# Nanobody design against a Desulfobacterales nucleotidyltransferase substrate binding subunit

Target sequence: MEIDRQRIETYLDEIANEAMIIRSALEKSNEDIAKSPLVLRGLKYSIVLISEAIANVLQHILAKKNHVSISGYTQCFTKAKDHNIISEKLFDQLKPFSSFRNMLVHQYWRIDDKIFLANLREGIDDFQLFIKEILEIVLAND

Starting nanobody, numbered sequentially rather than by an antibody scheme: DVQLVESGGGLVQPGGSLRLSCAASESISSYLLLAWYRQGPGEQRELVAVIENTGKALYADSVKGRFTISRDNAKNMVYLLMSNLRPEDTAVYYCNRIYQEPWGQGTQVTVSS

Structure prediction before any mutation:
């Protein structure tokens, strides 16, 4: 097995940076955020960036370590859990995010902003847990 | 962009200790992760240790129990305390975010009798 550690690390840095941008924005109330359409759009875009980076990390590890090819965001998480790349705890915490991300990408205009912000506040720490679990793989000997 | 300057390297005997320092040109408090990397002769640069903004640290298996990473956000400093050094720890050590260009000049650590 030969994973490209530098590629994974680049995606983890992107996730970390976007998560900090989101945390800064969430210092405002949901009412204040809702009054600022550019901030709200920015938060939605940050989530798309994070979700793509997560998928790229998981696809890379699955392909190189488990010889598994995947073709969908939700399948990424399920396969990663099944192959012990991420813990069941993290899988369960990111499961609502997976459905939510699919809606953002395919049905952007149908997103309820109250639900979006609530999910974002509830799940923001899950991205840091993801980074930690993947770093444990990067730092381990094979 | 934050500039990170490494220092504290040198020549040390096997079993010895060194403390590396990394001075940031701007505040590091907004960075979730900071890291030390190393690059040995003819090798790829590799991640050695990572520290979260909470202070929690992760280490490569090759250095666990011997190296300690720390950060001082108030002083904009990252440190790597290396103990029980071995010849295979010989490398140029770099401080950075997780794999972010550009890299600094690094600081040379040489473990030899």

All structures and binding effects described here come from computation, not from experiment.

## CDR3 beside the target's Gln6, Glu9 and Asp13

Round 1 made the substitution Tyr99→Asn in the nanobody's CDR3, where the tyrosine had hydrogen-bonded to the target's Gln6 and lain against Gln6 and Glu9. The variant ranked higher and became the template, the design on which further substitutions were made. Asn99 hydrogen-bonded to the backbone of Gln6, while the binder's Arg97 and Gln100 gained contacts with the target's Asp13. The smaller side chain probably let the loop settle against the helix.

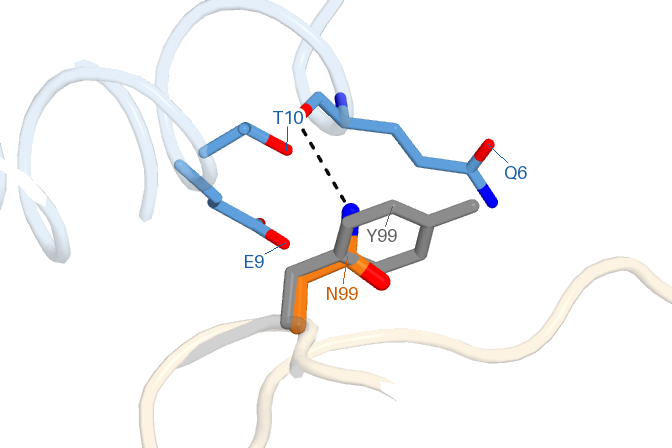
Tyr99→Asn beside Gln6, Glu9 and Thr10, with the old side chain gray, the new one orange and target residues blue. Throughout, dashed lines are the polar contacts of just the one model drawn; the description keeps to bonds found in a majority of the models.

In round 2, Arg97→His replaced a residue that rested on the target's Asp13 and formed a salt bridge with it. This design ranked lower. Histidine hardly reached Asp13, and being shorter and mostly uncharged, it likely could not replace the ion pair.

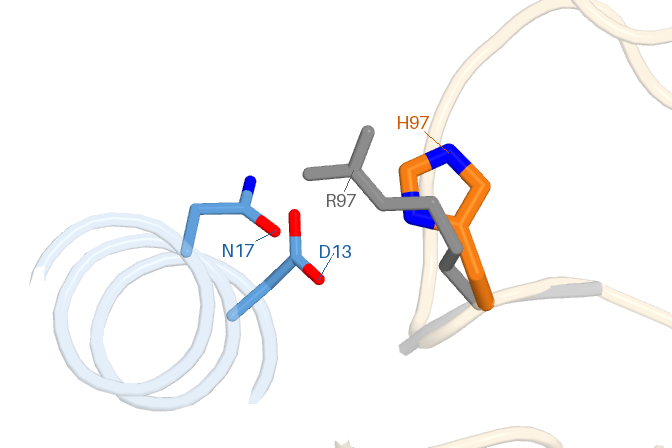
Arg97→His with the target's Asp13 and Asn17.

## CDR1, CDR2 and neighboring substitutions

Round 3 tried Asn53→Trp in CDR2, where asparagine only grazed the target's Met20 and Gln128. It ranked below the template. Tryptophan leaned on the target's Arg23, and Arg97 lost its packing against Asp13. The large ring may have nudged the binder out of position.

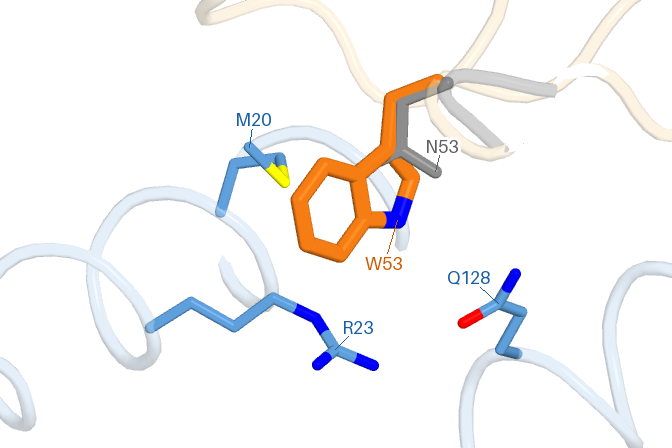
Asn53→Trp with the target's Met20, Arg23 and Gln128.

Round 4 combined Leu32→Tyr, Glu52→Thr, Asn53→Leu and Gln100→Asn. Leu32 had sat against the target's Ala16, Met20 and Gln128, Glu52 had brushed Gln128 and Lys132, Asn53 had been marginal, and Gln100 had hydrogen-bonded to Asp13. The combination ranked far lower. Tyr32 kept the leucine's partners and added a hydrogen bond to Gln128, and Leu53 met Met20, but Thr52 and Asn100 made no lasting contact. Losing the bond to Asp13 may have mattered, though no single substitution could be blamed.

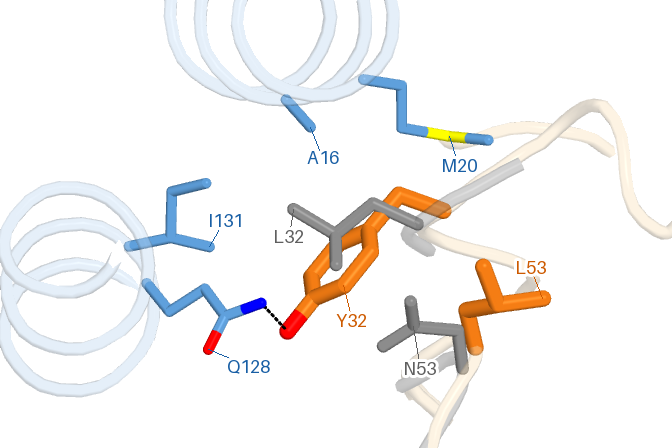
Leu32→Tyr and Asn53→Leu with the target's Ala16, Met20, Gln128 and Ile131.

Leu33→Glu, in round 5, changed a CDR1 residue nestled against the target's Ala16 and Ile131. The ranking fell sharply, and the binder could not be placed reliably. A carboxylate on this hydrophobic patch would probably shed water without finding a polar partner.

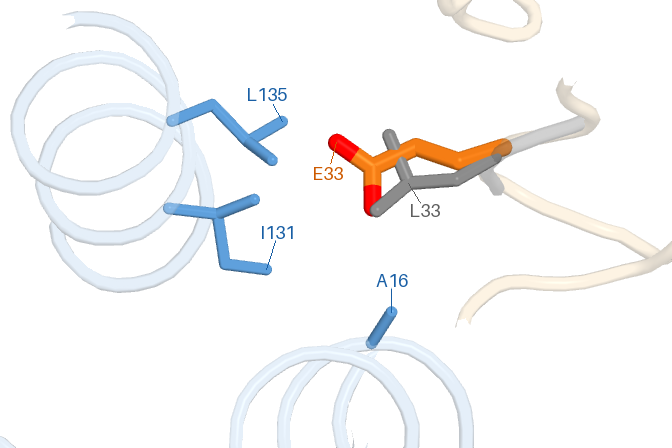
Leu33→Glu laid onto the earlier design's pose, with the target's Ala16, Ile131 and Leu135.

Round 6 brought together Leu33→Phe, Asn53→Tyr, Arg97→Met and Ile98→Val. Leu33 had covered Ala16 and Ile131, Asn53 had skimmed Met20 and Gln128, Arg97 had paired with Asp13, and Ile98 had rested on Glu9 and Asp13. The result ranked far lower, with no dependable binding position. Methionine cannot form the salt bridge, a plausible contributor among the four changes.

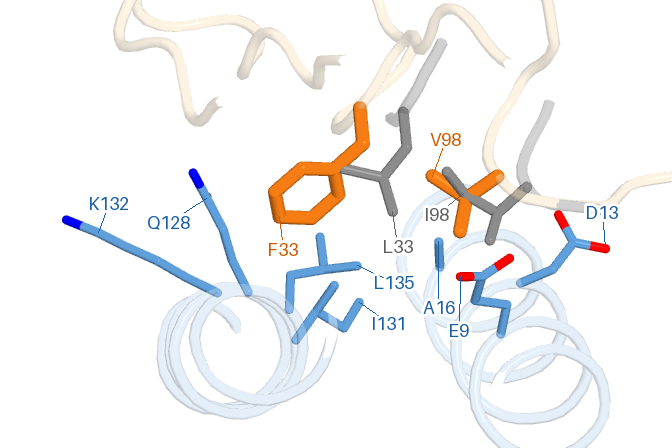
Leu33→Phe and Ile98→Val with target residues including Glu9, Asp13, Ala16 and Ile131.

Round 7 tested Ser29→Arg at a CDR1 position in only faint contact with the target's Met20. The ranking was essentially unchanged, and the template kept serine. Arginine stayed just as peripheral, probably facing solvent. Arg97 lost its packing on Asp13 here too, so that loss alone was evidently a poor explanation for lower rankings.

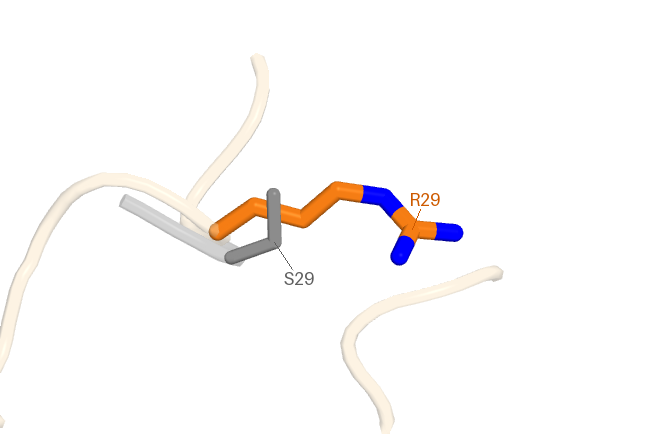
Ser29→Arg, with no target residue near enough to be drawn.

In round 8, Ser29→Glu, Asn53→Thr, Arg97→Lys and Ile98→Val altered two residues at the fringe of Met20, the salt bridge partner of Asp13, and the side chain lying on Glu9 and Asp13. The variant ranked far below the template, and its placement was uncertain. Lysine preserved the charge but may have lacked arginine's reach and hydrogen-bonding geometry, although the other substitutions could equally have been responsible.

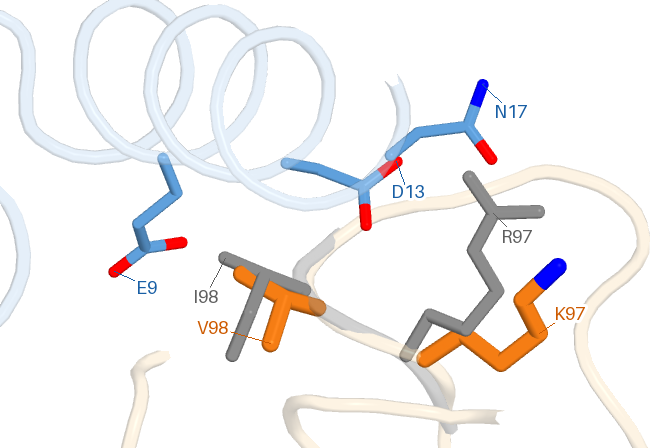
Ile98→Val and Arg97→Lys with the target's Glu9, Asp13 and Asn17.

Round 9 made Ser30→Val, where serine likewise only skimmed the target's Met20. The two designs ranked about level, so the template stood. Valine made no firmer contact and apparently sat too far out for its hydrophobicity to help.

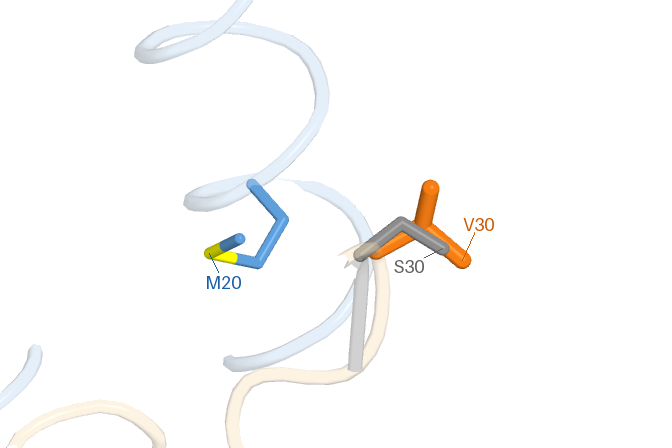
Ser30→Val with the target's Met20.

Round 10 joined Ser29→Gly and Ser30→Arg, both at the edge of Met20, with Leu33→Phe over Ala16 and Ile131 and Ile98→Val over Glu9 and Asp13. Together they ranked lower. Gly29 lost touch with the target and Arg30 stayed marginal. Phe33 left Ala16 to lie on Gln128, Ile131 and Leu135, while Val98 retained only Glu9. The framework's Asp61 lost its backbone hydrogen bond to the target's Leu139 and came near the like-charged Asp142. These changes suggested an unfavorable shift of the whole binder, without revealing which substitution drove it.

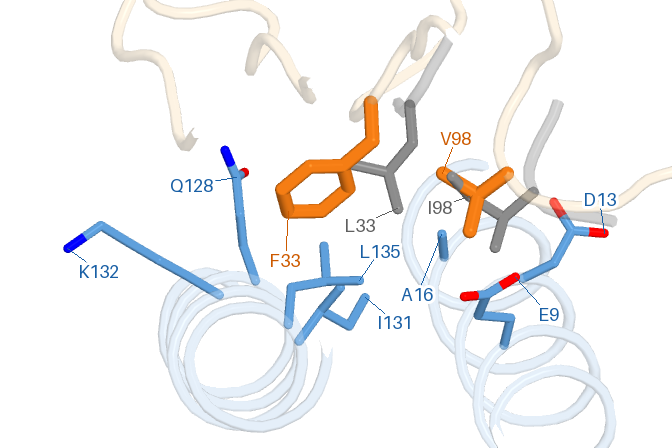
Leu33→Phe and Ile98→Val with target residues including Glu9, Asp13, Ala16, Gln128, Ile131 and Leu135.

## Along the target's C-terminal helix and across to Asp13

Round 11 introduced Tyr59→Gln at a CDR2 residue that scarcely met the target's Leu139. The ranking held about steady, and the substitution was not kept. Glutamine was equally distant, suggesting that this side chain contributed little to the interface.

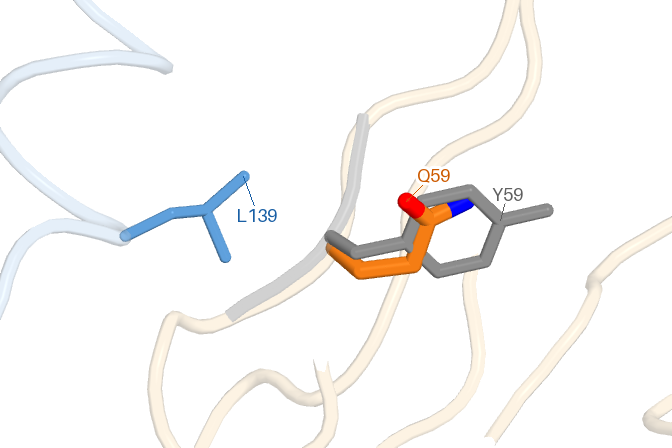
Tyr59→Gln with the target's Leu139.

For round 12, Ile98→Lys replaced the CDR3 residue resting on the target's Glu9 and Asp13. It ranked far lower and yielded no trustworthy arrangement of the complex. Although those acidic neighbors might seem to invite a positive charge, the position probably needed nonpolar bulk against the helix and the carbon portions of their side chains.

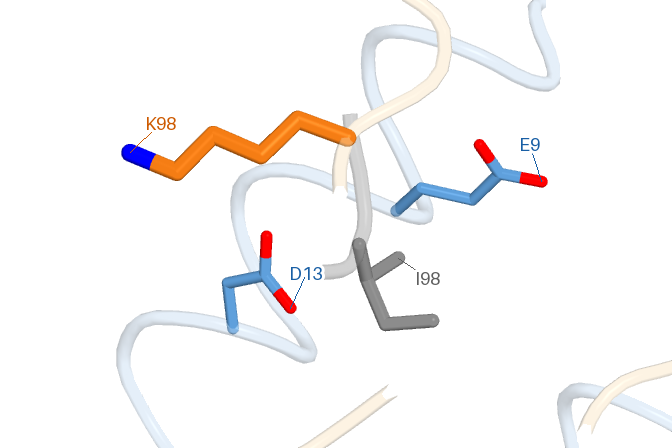
Ile98→Lys with the target's Glu9 and Asp13.

Round 13 made Leu58→Gln in CDR2, where leucine had lain against the target's Lys132 and Leu135. This variant ranked higher and took over as the template. Glutamine preserved both contacts and added a hydrogen bond to the backbone of Lys132. The likely advantage was a side chain long enough to pack, with a polar tip able to bond.

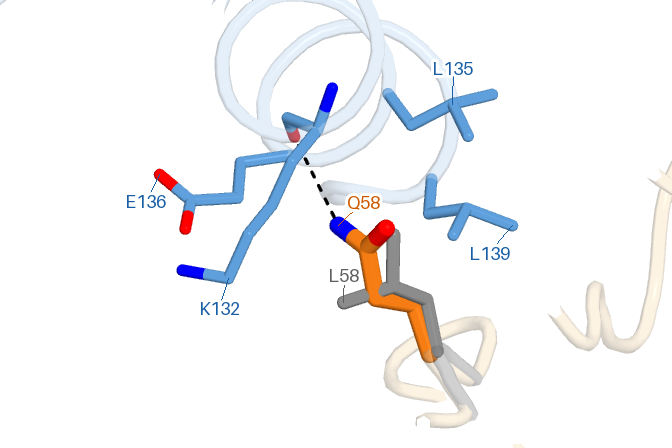
Leu58→Gln with the target's Lys132, Leu135, Glu136 and Leu139.

In round 14, Leu32→Met changed the CDR1 residue touching the target's Ala16, Met20 and Gln128. It ranked neither clearly higher nor lower, and the template kept leucine. Methionine met the same partners, while Ile98 lost contact with Asp13. The two similarly sized nonpolar side chains seemed interchangeable here.

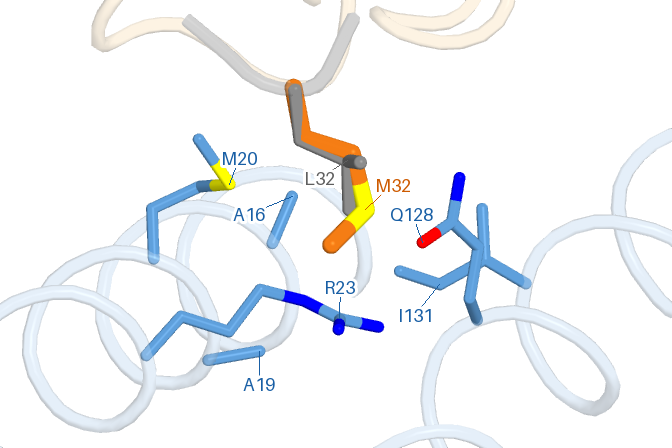
Leu32→Met with target residues including Ala16, Met20 and Gln128.

Round 15 combined Leu32→Met with Glu52→Asp, Ile98→Leu and Gln100→Arg. In the template, Leu32 had touched Ala16, Met20 and Gln128, Glu52 had hydrogen-bonded to Gln128, Ile98 had covered Glu9 and Asp13, and Gln100 had hydrogen-bonded to Asp13. The set ranked higher, and all four substitutions entered the template. Met32 and Asp52 preserved the earlier contacts, Leu98 additionally reached the target's Leu12, and Arg100 formed a salt bridge with Asp13. The backbone of the framework's Arg45 also gained a hydrogen bond to Gln6. Since Met32 alone had made little difference, the new ion pair and fuller packing were plausible sources of the gain, but neither was tested separately.

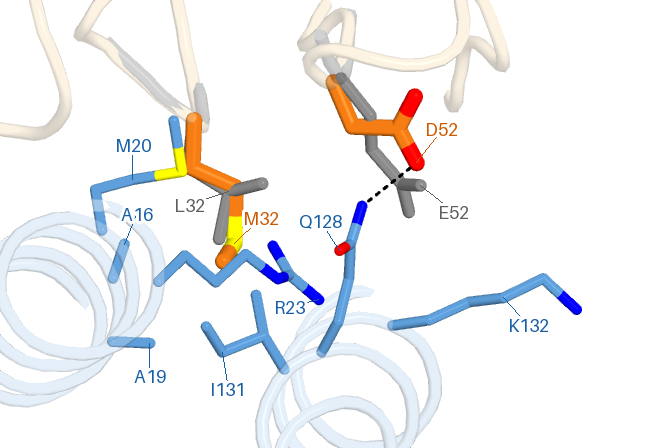
Leu32→Met and Glu52→Asp with target residues including Ala16, Met20, Gln128 and Lys132.

Round 16 tried Ser29→Ala, Met32→Thr, Asp52→Asn and Leu98→Val. Ser29 had brushed Met20, Met32 had lain on Ala16, Met20 and Gln128, Asp52 had bonded to Gln128, and Leu98 had spanned Glu9, Leu12 and Asp13. The design ranked much lower and could not be positioned with confidence. Shortening the side chains at both 32 and 98 may have left the interface underfilled, though the individual effects were unresolved.

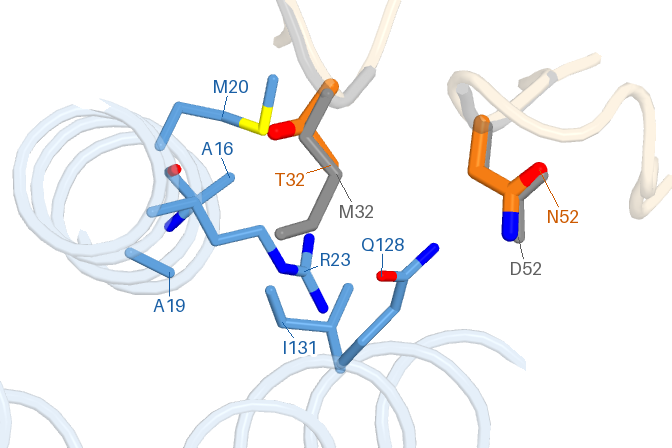
Met32→Thr and Asp52→Asn laid onto the earlier design's pose, with target residues including Ala16, Met20 and Gln128.

## What the target wants from a binder

The best design was the round 15 template, carrying Leu32→Met, Glu52→Asp, Leu58→Gln, Ile98→Leu, Tyr99→Asn and Gln100→Arg. It ranked far higher than the starting nanobody, and its interface was predicted with confidence.

Final sequence: DVQLVESGGGLVQPGGSLRLSCAASESISSYMLLAWYRQGPGEQRELVAVIDNTGKAQYADSVKGRFTISRDNAKNMVYLLMSNLRPEDTAVYYCNRLNREPWGQGTQVTVSS

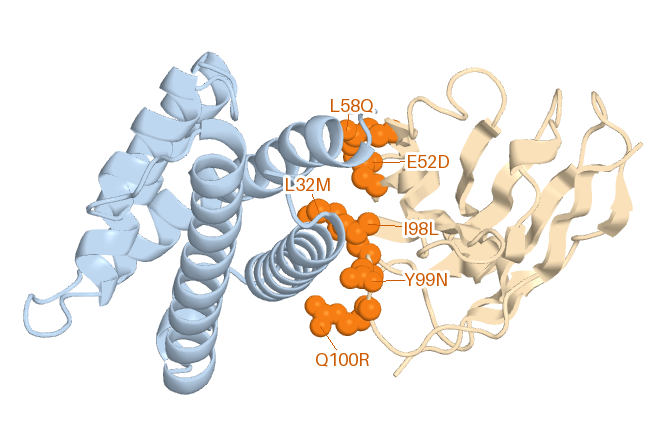
The whole final complex, with the target pale blue, the binder pale orange and side chains that differ from the start as orange spheres.

In CDR3, the predictions favored arginines at 97 and 100 pairing with the target's Asp13, leucine at 98 over Glu9, Leu12 and Asp13, and a small polar asparagine at 99 bonding to Gln6 and Thr10. In CDR1, they favored leucine or methionine at 32, against Ala16, Met20 and Gln128, and leucine at 33, against Ala16 and Ile131.

CDR2 suited polar side chains, with Asp52 and Asn53 bonding to the target's Gln128 and Gln58 to the backbone of Lys132. The binder's Tyr37, Arg45, Leu47, Val50 and Asp61 completed the modelled interface, meeting Gln6, Glu9, Leu135 and the stretch from Leu139 to Asn141, but were never varied. Single substitutions at 29, 30 and 59 made little difference.

The predictions argued against glutamate at 33, lysine at 98, histidine at 97 and tryptophan at 53. Every design that gave up Arg97 or carried valine at 98 also ranked lower, although valine was only ever tested alongside other substitutions.